# Fitting an antibody Fv to a DUF1127 protein

This site posed a problem of mixed chemistry: its short helices and loops set leucine, isoleucine and tyrosine among glutamines and charged residues. A binder had to cover greasy surface without burying polar groups unpaired. The target was a DUF1127 domain-containing protein from Aliiroseovarius sediminilitoris. All structures and outcomes here were computed, not measured.

Target: MTARSQGARSDRGFATITAYLMSKSLYELHLVTVRIGSKALAKAHIALKALQMTRMLSTLSKLSDHQLAQIGITRSDIPSYAEKLMKDD

Starting Fv: VH: QVQLRESGPGLVKPSQTLSLTCTVSGDSISSSLSAINWIRQRPGRGLEWIGYINVFGRSNYNPSLRSRIAISLETAKNQLSLRLSSVSAADTAIYYCARQDFELVDLEVNNYIGFWGQGTLVTVSS VL: DIQMTQSPSSLSASVGDRVTITCRASHNIDNNLNWYQQKPGKAPKLLIYAASNLQSGVPSRFSGSGSRTDFTLTISSLQPEDFAAYYCQQSYSVILTFGQGTRLEIK

Predicted starting complex, target first:
């Protein structure tokens, strides 16, 4: 597991607007489906970021003082370091 | 795309203070998790680590030079400086600034110096 | 201080030769060992980190091995552009140290 998170690839929803040849109601159902999907993806994205932060903090907390020194921080720096790692994602 | 460039006087008189600036482009020092190092190479000699500093204010110095070294960050200018006091001919060298990056994989820490400046020659001569 | 000793100090070899350079640490450094190449008049360039990981853009003829105190850099088939100095560097300690270097010359 790298210090840099590399897992977020396909969290972009596939929003495809398909031209309706025959029915407006299929188009309107597609729009509702896209909206619901987008809100669900936004909630999932927030929850995933919170889990990633929690796991990052847990991982950094398991490092020895020597290992923290090797990456140039002290134990008190862990929260700030984790925040910077998450922003670099 | 990260680039580092050393600048400063090429000639310094004995007993004076050598002052160098490292300018970083392509990344912000204030938001970086990297450390910037100073490394020198005396004529015909190998590489000698001088020290580093990071955005958290953490620094370490070569013990043989520690009493003469000051490294500081100027994050607003995306720069850092090296001051080496009481220089002599033995301090004549090419001085590099270089970015150290860190990796954490499966609770294993690795670090390495992946980006180097071109270096600047400083001659100490009376 | 962790002392790093490279061997040999200089080496002459022909294009196509297999070249081996060794690095010994005075203390156990796990796999925290990096290799750098420096061509004349140029800044050093990272080749290998963590003893055996090839840096992006480095030709696959370069490889590294070893752990704890004994490490090796190998060039499987020497090319003319490999004429350079090579340095090992430990990153186990917060006080970084380099080996004294190995000058590789073309015979």
């Amino acid at each position: 597991m790298t210090a840099r998170s590399q897992g977020a690839r396909s969290d972009r929803g596939f929003a495809t607007i398909t031209a309706y040849l025959m029915s407006k109601s299929l188009y309107e159902l597609h729009l509702v489906t896209v909206r619901i999907g987008s809100k669900a993806l936004a909630k999932a994205h927030i929850a995933l970021k919170a889990l990633q932060m929690t796991r990052m903090l847990s991982t950094l907390s398991k490092l020895s003082d020597h290992q923290l020194a090797q990456i140039g921080i002290t134990r008190s720096d862990i929260p700030s370091y984790a925040e910077k790692l998450m922003k670099d994602d | 795309q990260v680039q580092l460039r050393e600048s400063g006087p090429g000639l310094v008189k004995p007993s004076q203070t050598l002052s160098l600036t490292c300018t970083v482009s392509g990344d912000s020092i204030s938001s970086s998790l990297s450390a910037i190092n100073w490394i020198r190479q005396r004529p015909g000699r190998g590489l000698e680590w001088i020290g580093y500093i990071n955005v958290f204010g953490r620094s370490n110095y070569n013990p043989s030079l520690r009493s003469r070294i000051a490294i500081s960050l100027e994050t607003a200018k995306n720069q850092l400086s090296l001051r080496l006091s009481s220089v002599s001919a033995a301090d004549t060298a090419i001085y590099y600034c270089a970015r150290q990056d860190f990796e954490l994989v499966d609770l294993e820490v690795n670090n390495y110096i992946g980006f180097w400046g071109q270096g600047t020659l400083v001659t100490v001569s009376s | 201080d962790i002392q790093m000793t490279q061997s040999p100090s200089s080496l002459s070899a022909s294009v196509g030769d297999r070249v081996t350079i060794t690095c010994r640490a005075s203390h156990n450094i796990d796999n925290n060992l990096n290799w750098y190449q420096q061509k004349p008049g140029k800044a050093p360039k990272l080749l290998i980190y963590a003893a055996s990981n090839l840096q992006s853009g480095v030709p696959s003829r370069f490889s590294g091995s070893g752990s704890r105190t004994d490490f090796t850099l190998t060039i499987s088939s020497l090319q003319p552009e490999d004429f350079a100095a090579y340095y090992c560097q430990q990153s186990y300690s917060v006080i970084l140290t380099f080996g004294q270097g190995t000058r590789l010359e073309i015979k």

Numbering is sequential along each chain. Binder residues carry VH or VL, and unlabelled residues are the target's. The parent is the best design so far.

## VH D106N and VL V94G

This design was predicted to bind more weakly than the starting Fv. VL Val94 in CDR-L3 had packed on Ala69, which glycine barely reached, and the pose shifted. Lost packing plausibly hurt, though VH residue 106 also changed, with no steady contact either way.

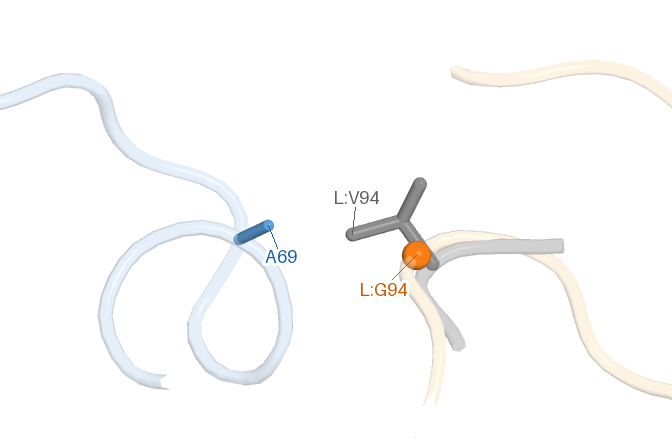
VL V94G near Ala69, with the old binder overlaid on the new pose: old side chain gray, new orange, target blue. Only one of the repeated predictions is pictured each time, with dashes for its possible hydrogen bonds; the discussion ignores those that don't recur across predictions.

## VH F56Q and V109K

Predicted binding was far weaker, and no reliable pose emerged. VH Phe56 in CDR-H2 had lain against Ile73, Ser80, Tyr81 and Lys84, and VH Val109 in CDR-H3 against Leu63, Gln67, Gln70 and Ile71. Polar replacements probably suited these partly greasy patches poorly.

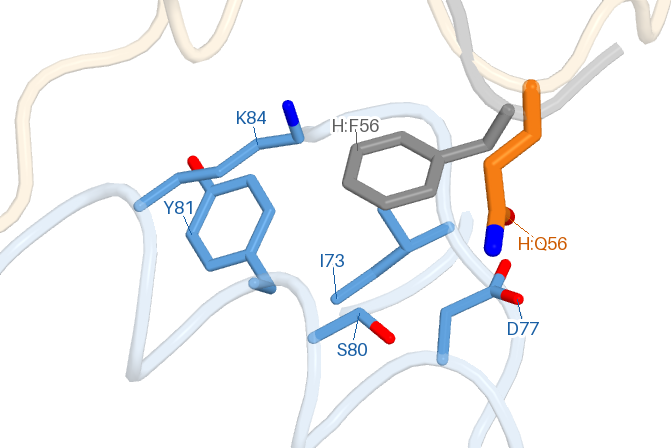
VH F56Q on the parent's pose, beside Ile73, Tyr81 and Lys84.

## VH S30D, S32A, V55G and L104I

Together these were predicted to bind more tightly, and became the parent. VH Ser32 in CDR-H1 had made no steady contact, whereas alanine packed on Tyr81, Lys84 and Leu85 and formed backbone hydrogen bonds to Tyr81 and Asp88. VH Ile104 traded Leu63 packing for a backbone bond with Ala3, while VH Asp30 and Gly55 loosened contact with Lys84. The closer seating of alanine may explain the gain, but it was not isolated.

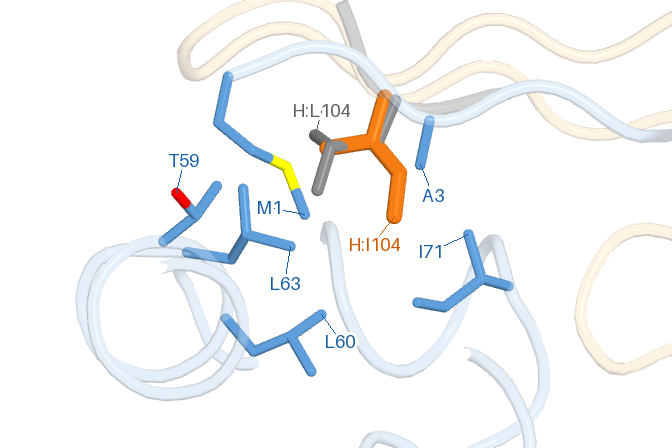
VH L104I with Ala3, Leu63 and Ile71.

## VH F56Y, N111D, F115M and VL S91N

The prediction was for much weaker binding, without a dependable pose. Tyrosine added a hydroxyl to the VH Phe56 ring that had packed on Tyr81. Near Gln70, both the backbone-bonded VL Ser91 and the marginal VH Asn111 changed, while VH Phe115 had touched Gly7. The cause could not be singled out.

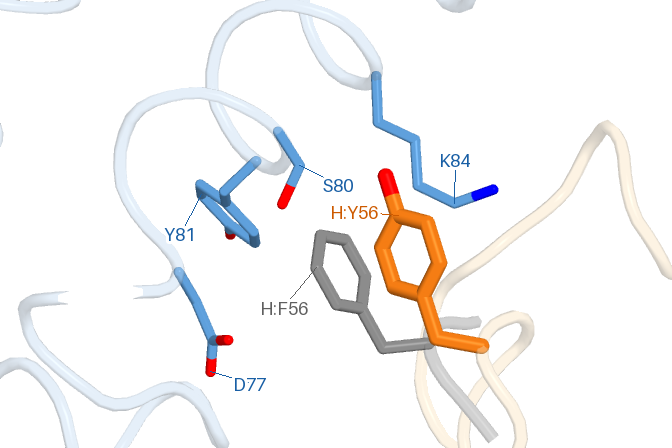
VH F56Y on the parent's pose, beside Ser80, Tyr81 and Lys84.

## VH L33Y and D106N

This pair was predicted to bind more weakly. VH Leu33 had packed on Ala3, Arg4, Ser5 and Leu85, and the bulkier tyrosine kept only Leu85. VH Asn106 lost the aspartate's backbone bond with Met1. D106N had now appeared in two weaker designs, though never alone.

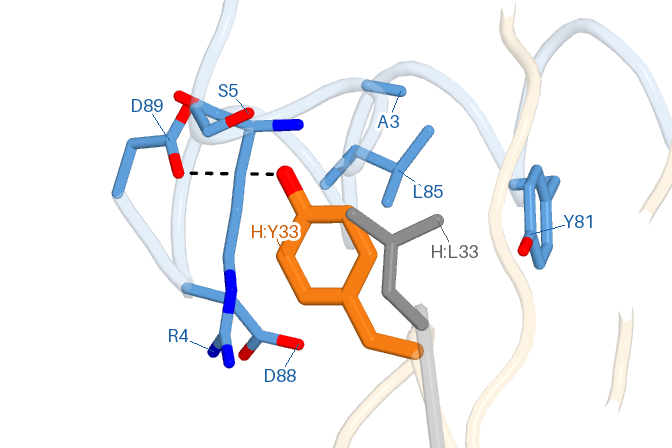
VH L33Y with Ala3, Arg4, Ser5 and Leu85.

## VH S31G and F115N

Predicted binding hardly changed, so the parent stayed. VH Gly31 gave up serine's hydrogen bond to Asp88, and VH Asn115 lost the packing on Gly7. Neither contact seemed essential.

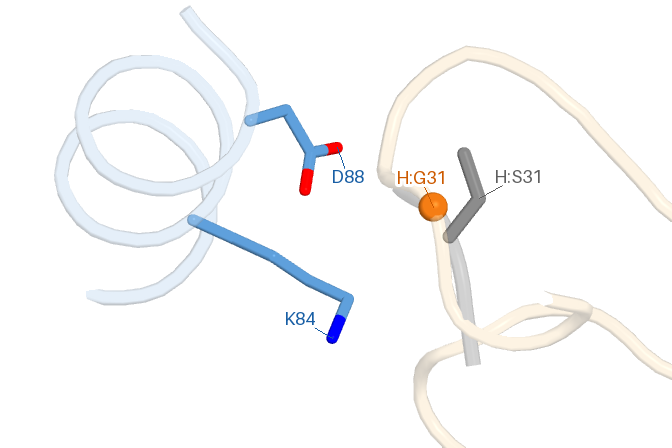
VH S31G beside Lys84 and Asp88.

## VH S31H, I113F and VL I95P

These three were predicted to bind more tightly and were carried forward. VH His31 only grazed Asp88, losing serine's hydrogen bond, and the other two positions made no steady contact before or after. Elsewhere, VH Phe56 gained Asp77, VH Ile104 gained Leu63, and VL Val94 left Ala69. The benefit may have come indirectly, through loop shape.

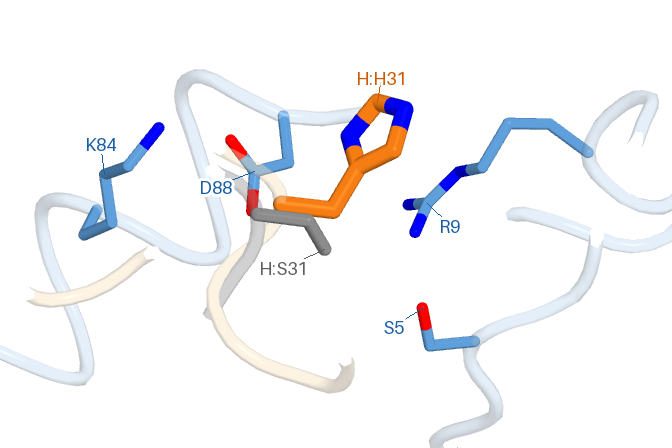
VH S31H near Lys84 and Asp88.

## VH A32T, L33D and D101S

Binding was predicted to stay about level, and the parent was kept. In a shifted pose, VH Thr32 preserved alanine's packing and hydrogen-bonded to Lys84 and Asp88. VH Asp33 bonded to the Ile17 backbone but sat near the like-charged Asp88, so gains and repulsion perhaps cancelled. VH residue 101 made no steady contact.

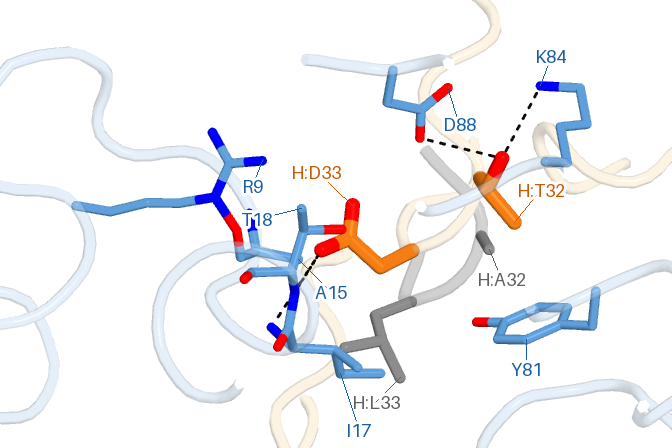
VH A32T and L33D with Ile17, Tyr81, Lys84 and Asp88.

## VH R58Y, R99K, F102E and Y112F

This design was predicted to bind far more weakly and had no trustworthy pose. Tyrosine could not replace the salt bridge from VH Arg58 to Asp77, and glutamate put charge where VH Phe102 had covered Gln70 and Ile71. These were likelier causes than VH residues 99 and 112, which had lacked steady contacts.

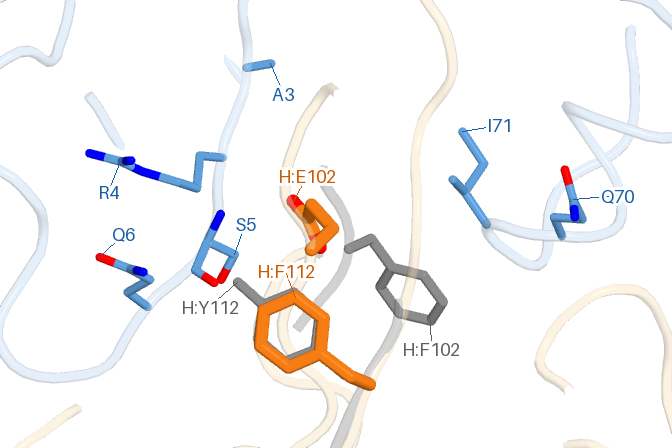
VH F102E and Y112F on the parent's pose, with Gln70 and Ile71.

## VH D30Q and I104W

Much weaker binding was predicted. VH Gln30 retained the backbone bond to Lys84, but VH Trp104 packed on Thr59 and Leu60, abandoning isoleucine's contacts with Leu63 and Ala3. The indole may have been too large for that spot, although lost negative charge near Lys84 could also have mattered.

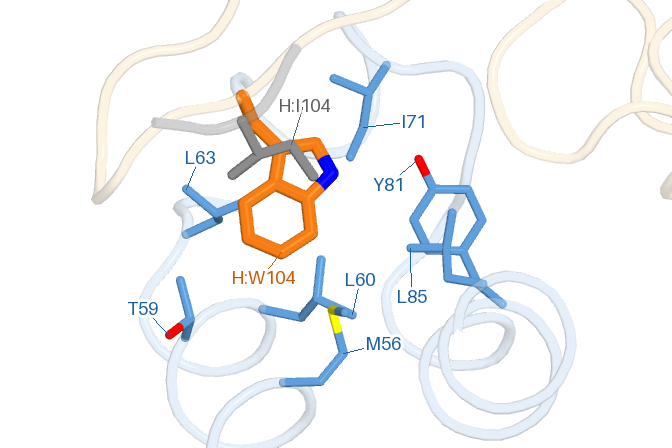
VH I104W with Thr59, Leu60 and Leu63.

## VH Y52R, E103D and V109P

Predicted binding weakened sharply. VH Pro109 packed on Gln70 and Ile71 but lost valine's contacts with Leu63 and Gln67, while VH Arg52 remained peripheral. The pose moved, and VH Ala32 lost its backbone bonds. A new salt bridge from VH Asp103 to Arg12 evidently did not compensate.

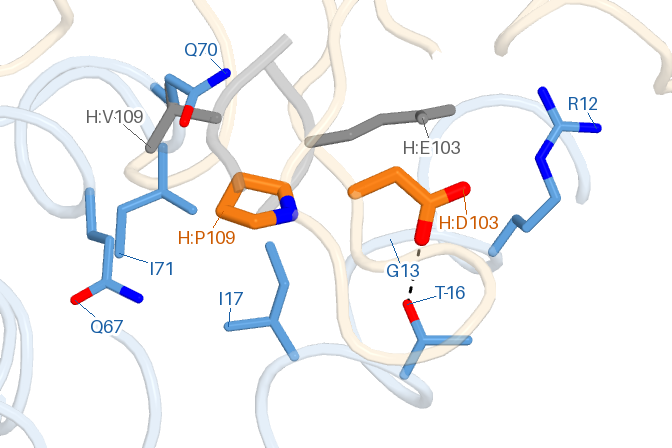
VH V109P and E103D with Arg12, Gln70 and Ile71.

## VH D101S and VL Y92L

This pair was predicted to bind much more weakly. VL Leu92 still packed on His66 but lost tyrosine's backbone bonds to His66 and Gln70, so the ring may have held CDR-L3 in position. D101S, again without steady contact, had been tolerated in an earlier combination, making Y92L the stronger suspect.

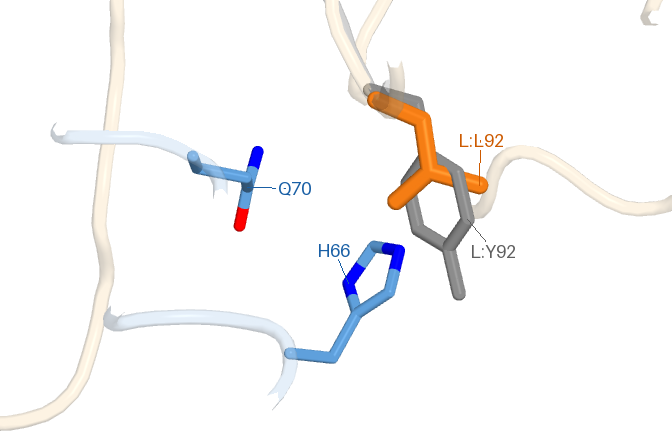
VL Y92L beside His66 and Gln70.

## VH D30Y and N54E

The result was far weaker predicted binding, with no credible pose. VH Asp30 had bonded to Lys84 through its backbone, and VH Asn54 had sat at the edge of Ile71 and Gly72. Added bulk at the first site or charge near backbone carbonyls at the second might have interfered.

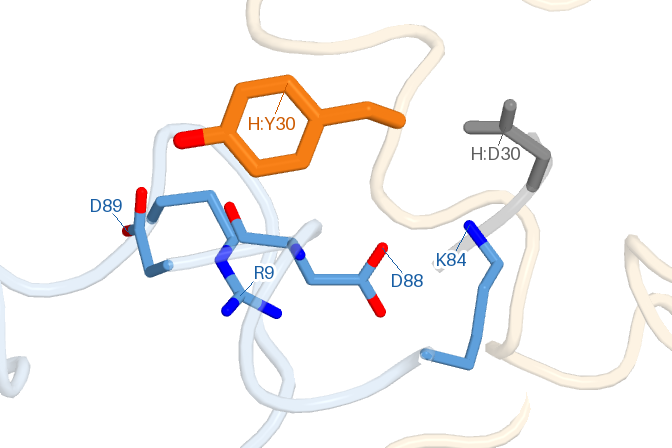
VH D30Y on the parent's pose, near Lys84 and Asp88.

## VH S34R, G55A and D101Q

Predicted binding was essentially unchanged, and the parent remained. VH residues 34 and 101 still lacked steady contacts, and VH Ala55 merely brushed Lys84, as glycine had. The pose shifted, trading some VH Phe56 packing for contacts elsewhere.

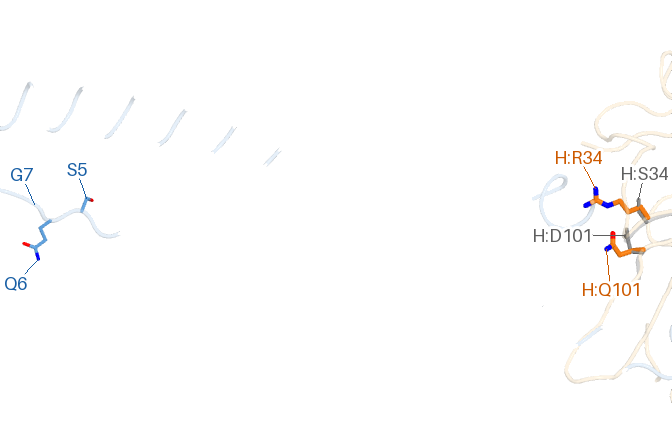
VH D101Q and S34R with Ser5, Gln6 and Gly7.

## VH S28P and S34Y

This design was predicted to bind more tightly and became the parent. Neither CDR-H1 position made steady contact before or after. VH His31 gained packing on Asp88, while VH Phe56 lost Lys84 and VH Val109 lost Gln70. Proline might have stiffened the loop, but the contacts did not explain the gain.

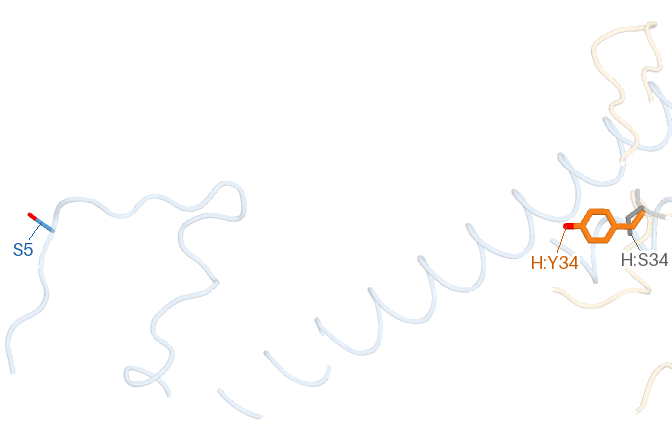
VH S34Y with Ser5.

## VH D30Y, F56S, L107E and V109T

These four were predicted to bind far more weakly. VH Tyr30 hydrogen-bonded to Lys84, VH Glu107 added a salt bridge to Lys62, and VH Thr109 bonded to Gln70. However, VH Ser56 lost the ring's packing on Ile73, Asp77, Ser80 and Tyr81, which probably outweighed those polar gains.

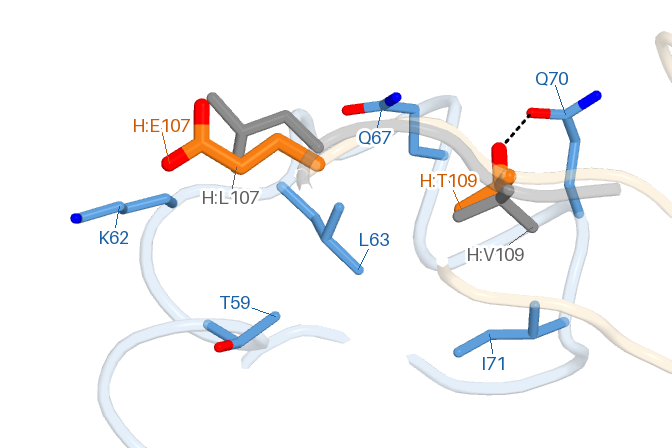
VH V109T and L107E with Lys62, Leu63 and Gln70.

## VH P28S, I29V, I36R and E108I

Weaker binding was predicted. The three CDR-H1 positions had no steady contacts, and VH residue 108 only skimmed Gln67 either way. Yet VH Asn54 lost its bond to the Ile71 backbone and VH Phe56 lost Ile73, suggesting an indirect disturbance of the loops.

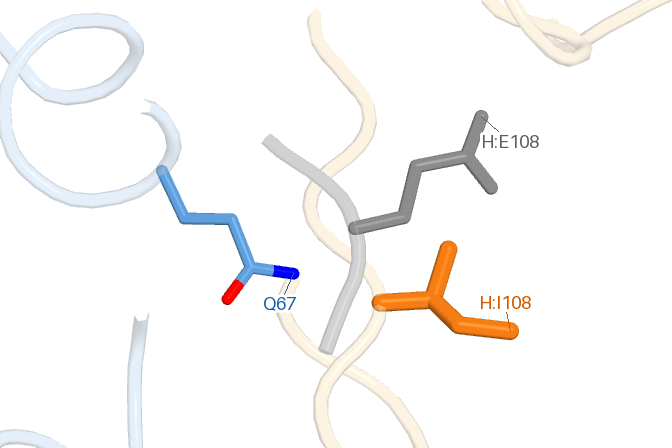
VH E108I beside Gln67.

## The resulting Fv and what the target favored

The best design carried VH S28P, S30D, S31H, S32A, S34Y, V55G, L104I and I113F, plus VL I95P. It was predicted to bind far more tightly than the start, with moderate confidence in its interface.

Final Fv: VH: QVQLRESGPGLVKPSQTLSLTCTVSGDPIDHALYAINWIRQRPGRGLEWIGYINGFGRSNYNPSLRSRIAISLETAKNQLSLRLSSVSAADTAIYYCARQDFEIVDLEVNNYFGFWGQGTLVTVSS VL: DIQMTQSPSSLSASVGDRVTITCRASHNIDNNLNWYQQKPGKAPKLLIYAASNLQSGVPSRFSGSGSRTDFTLTISSLQPEDFAAYYCQQSYSVPLTFGQGTRLEIK

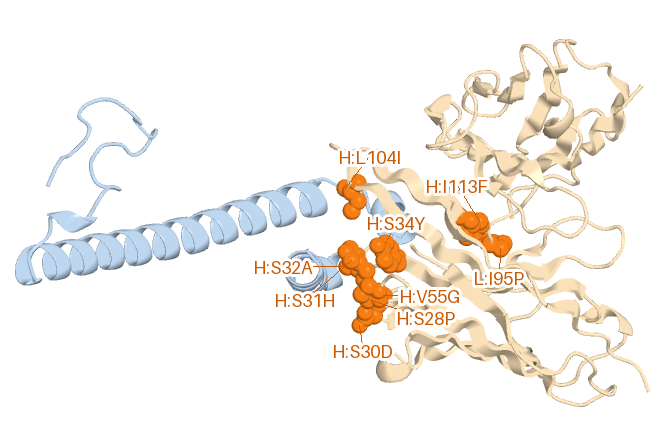
The final complex, with the target pale blue, the binder pale orange and mutated side chains as orange spheres.

Because mutations always came in groups, preferences at single positions remained inferences. The predictions favored nonpolar cover: VH Phe56 over Ile73 and Tyr81, VH Phe102 over Ile71, and the compact aliphatic VH Ile104 and Val109 over Leu63. A small residue at VH position 32 suited the Tyr81, Lys84 and Leu85 face.

The favored polar contacts were VH Arg58 with Asp77 and the hydrogen bonds from VL Asn32, Ser91 and Tyr92 to Gln70, with the aromatic VL Tyr92 also against His66.

The predictions argued against replacing VH Phe56 or Val109, putting charge at VH position 102, adding bulk at VH positions 30 or 104, and trading established packing for new salt bridges.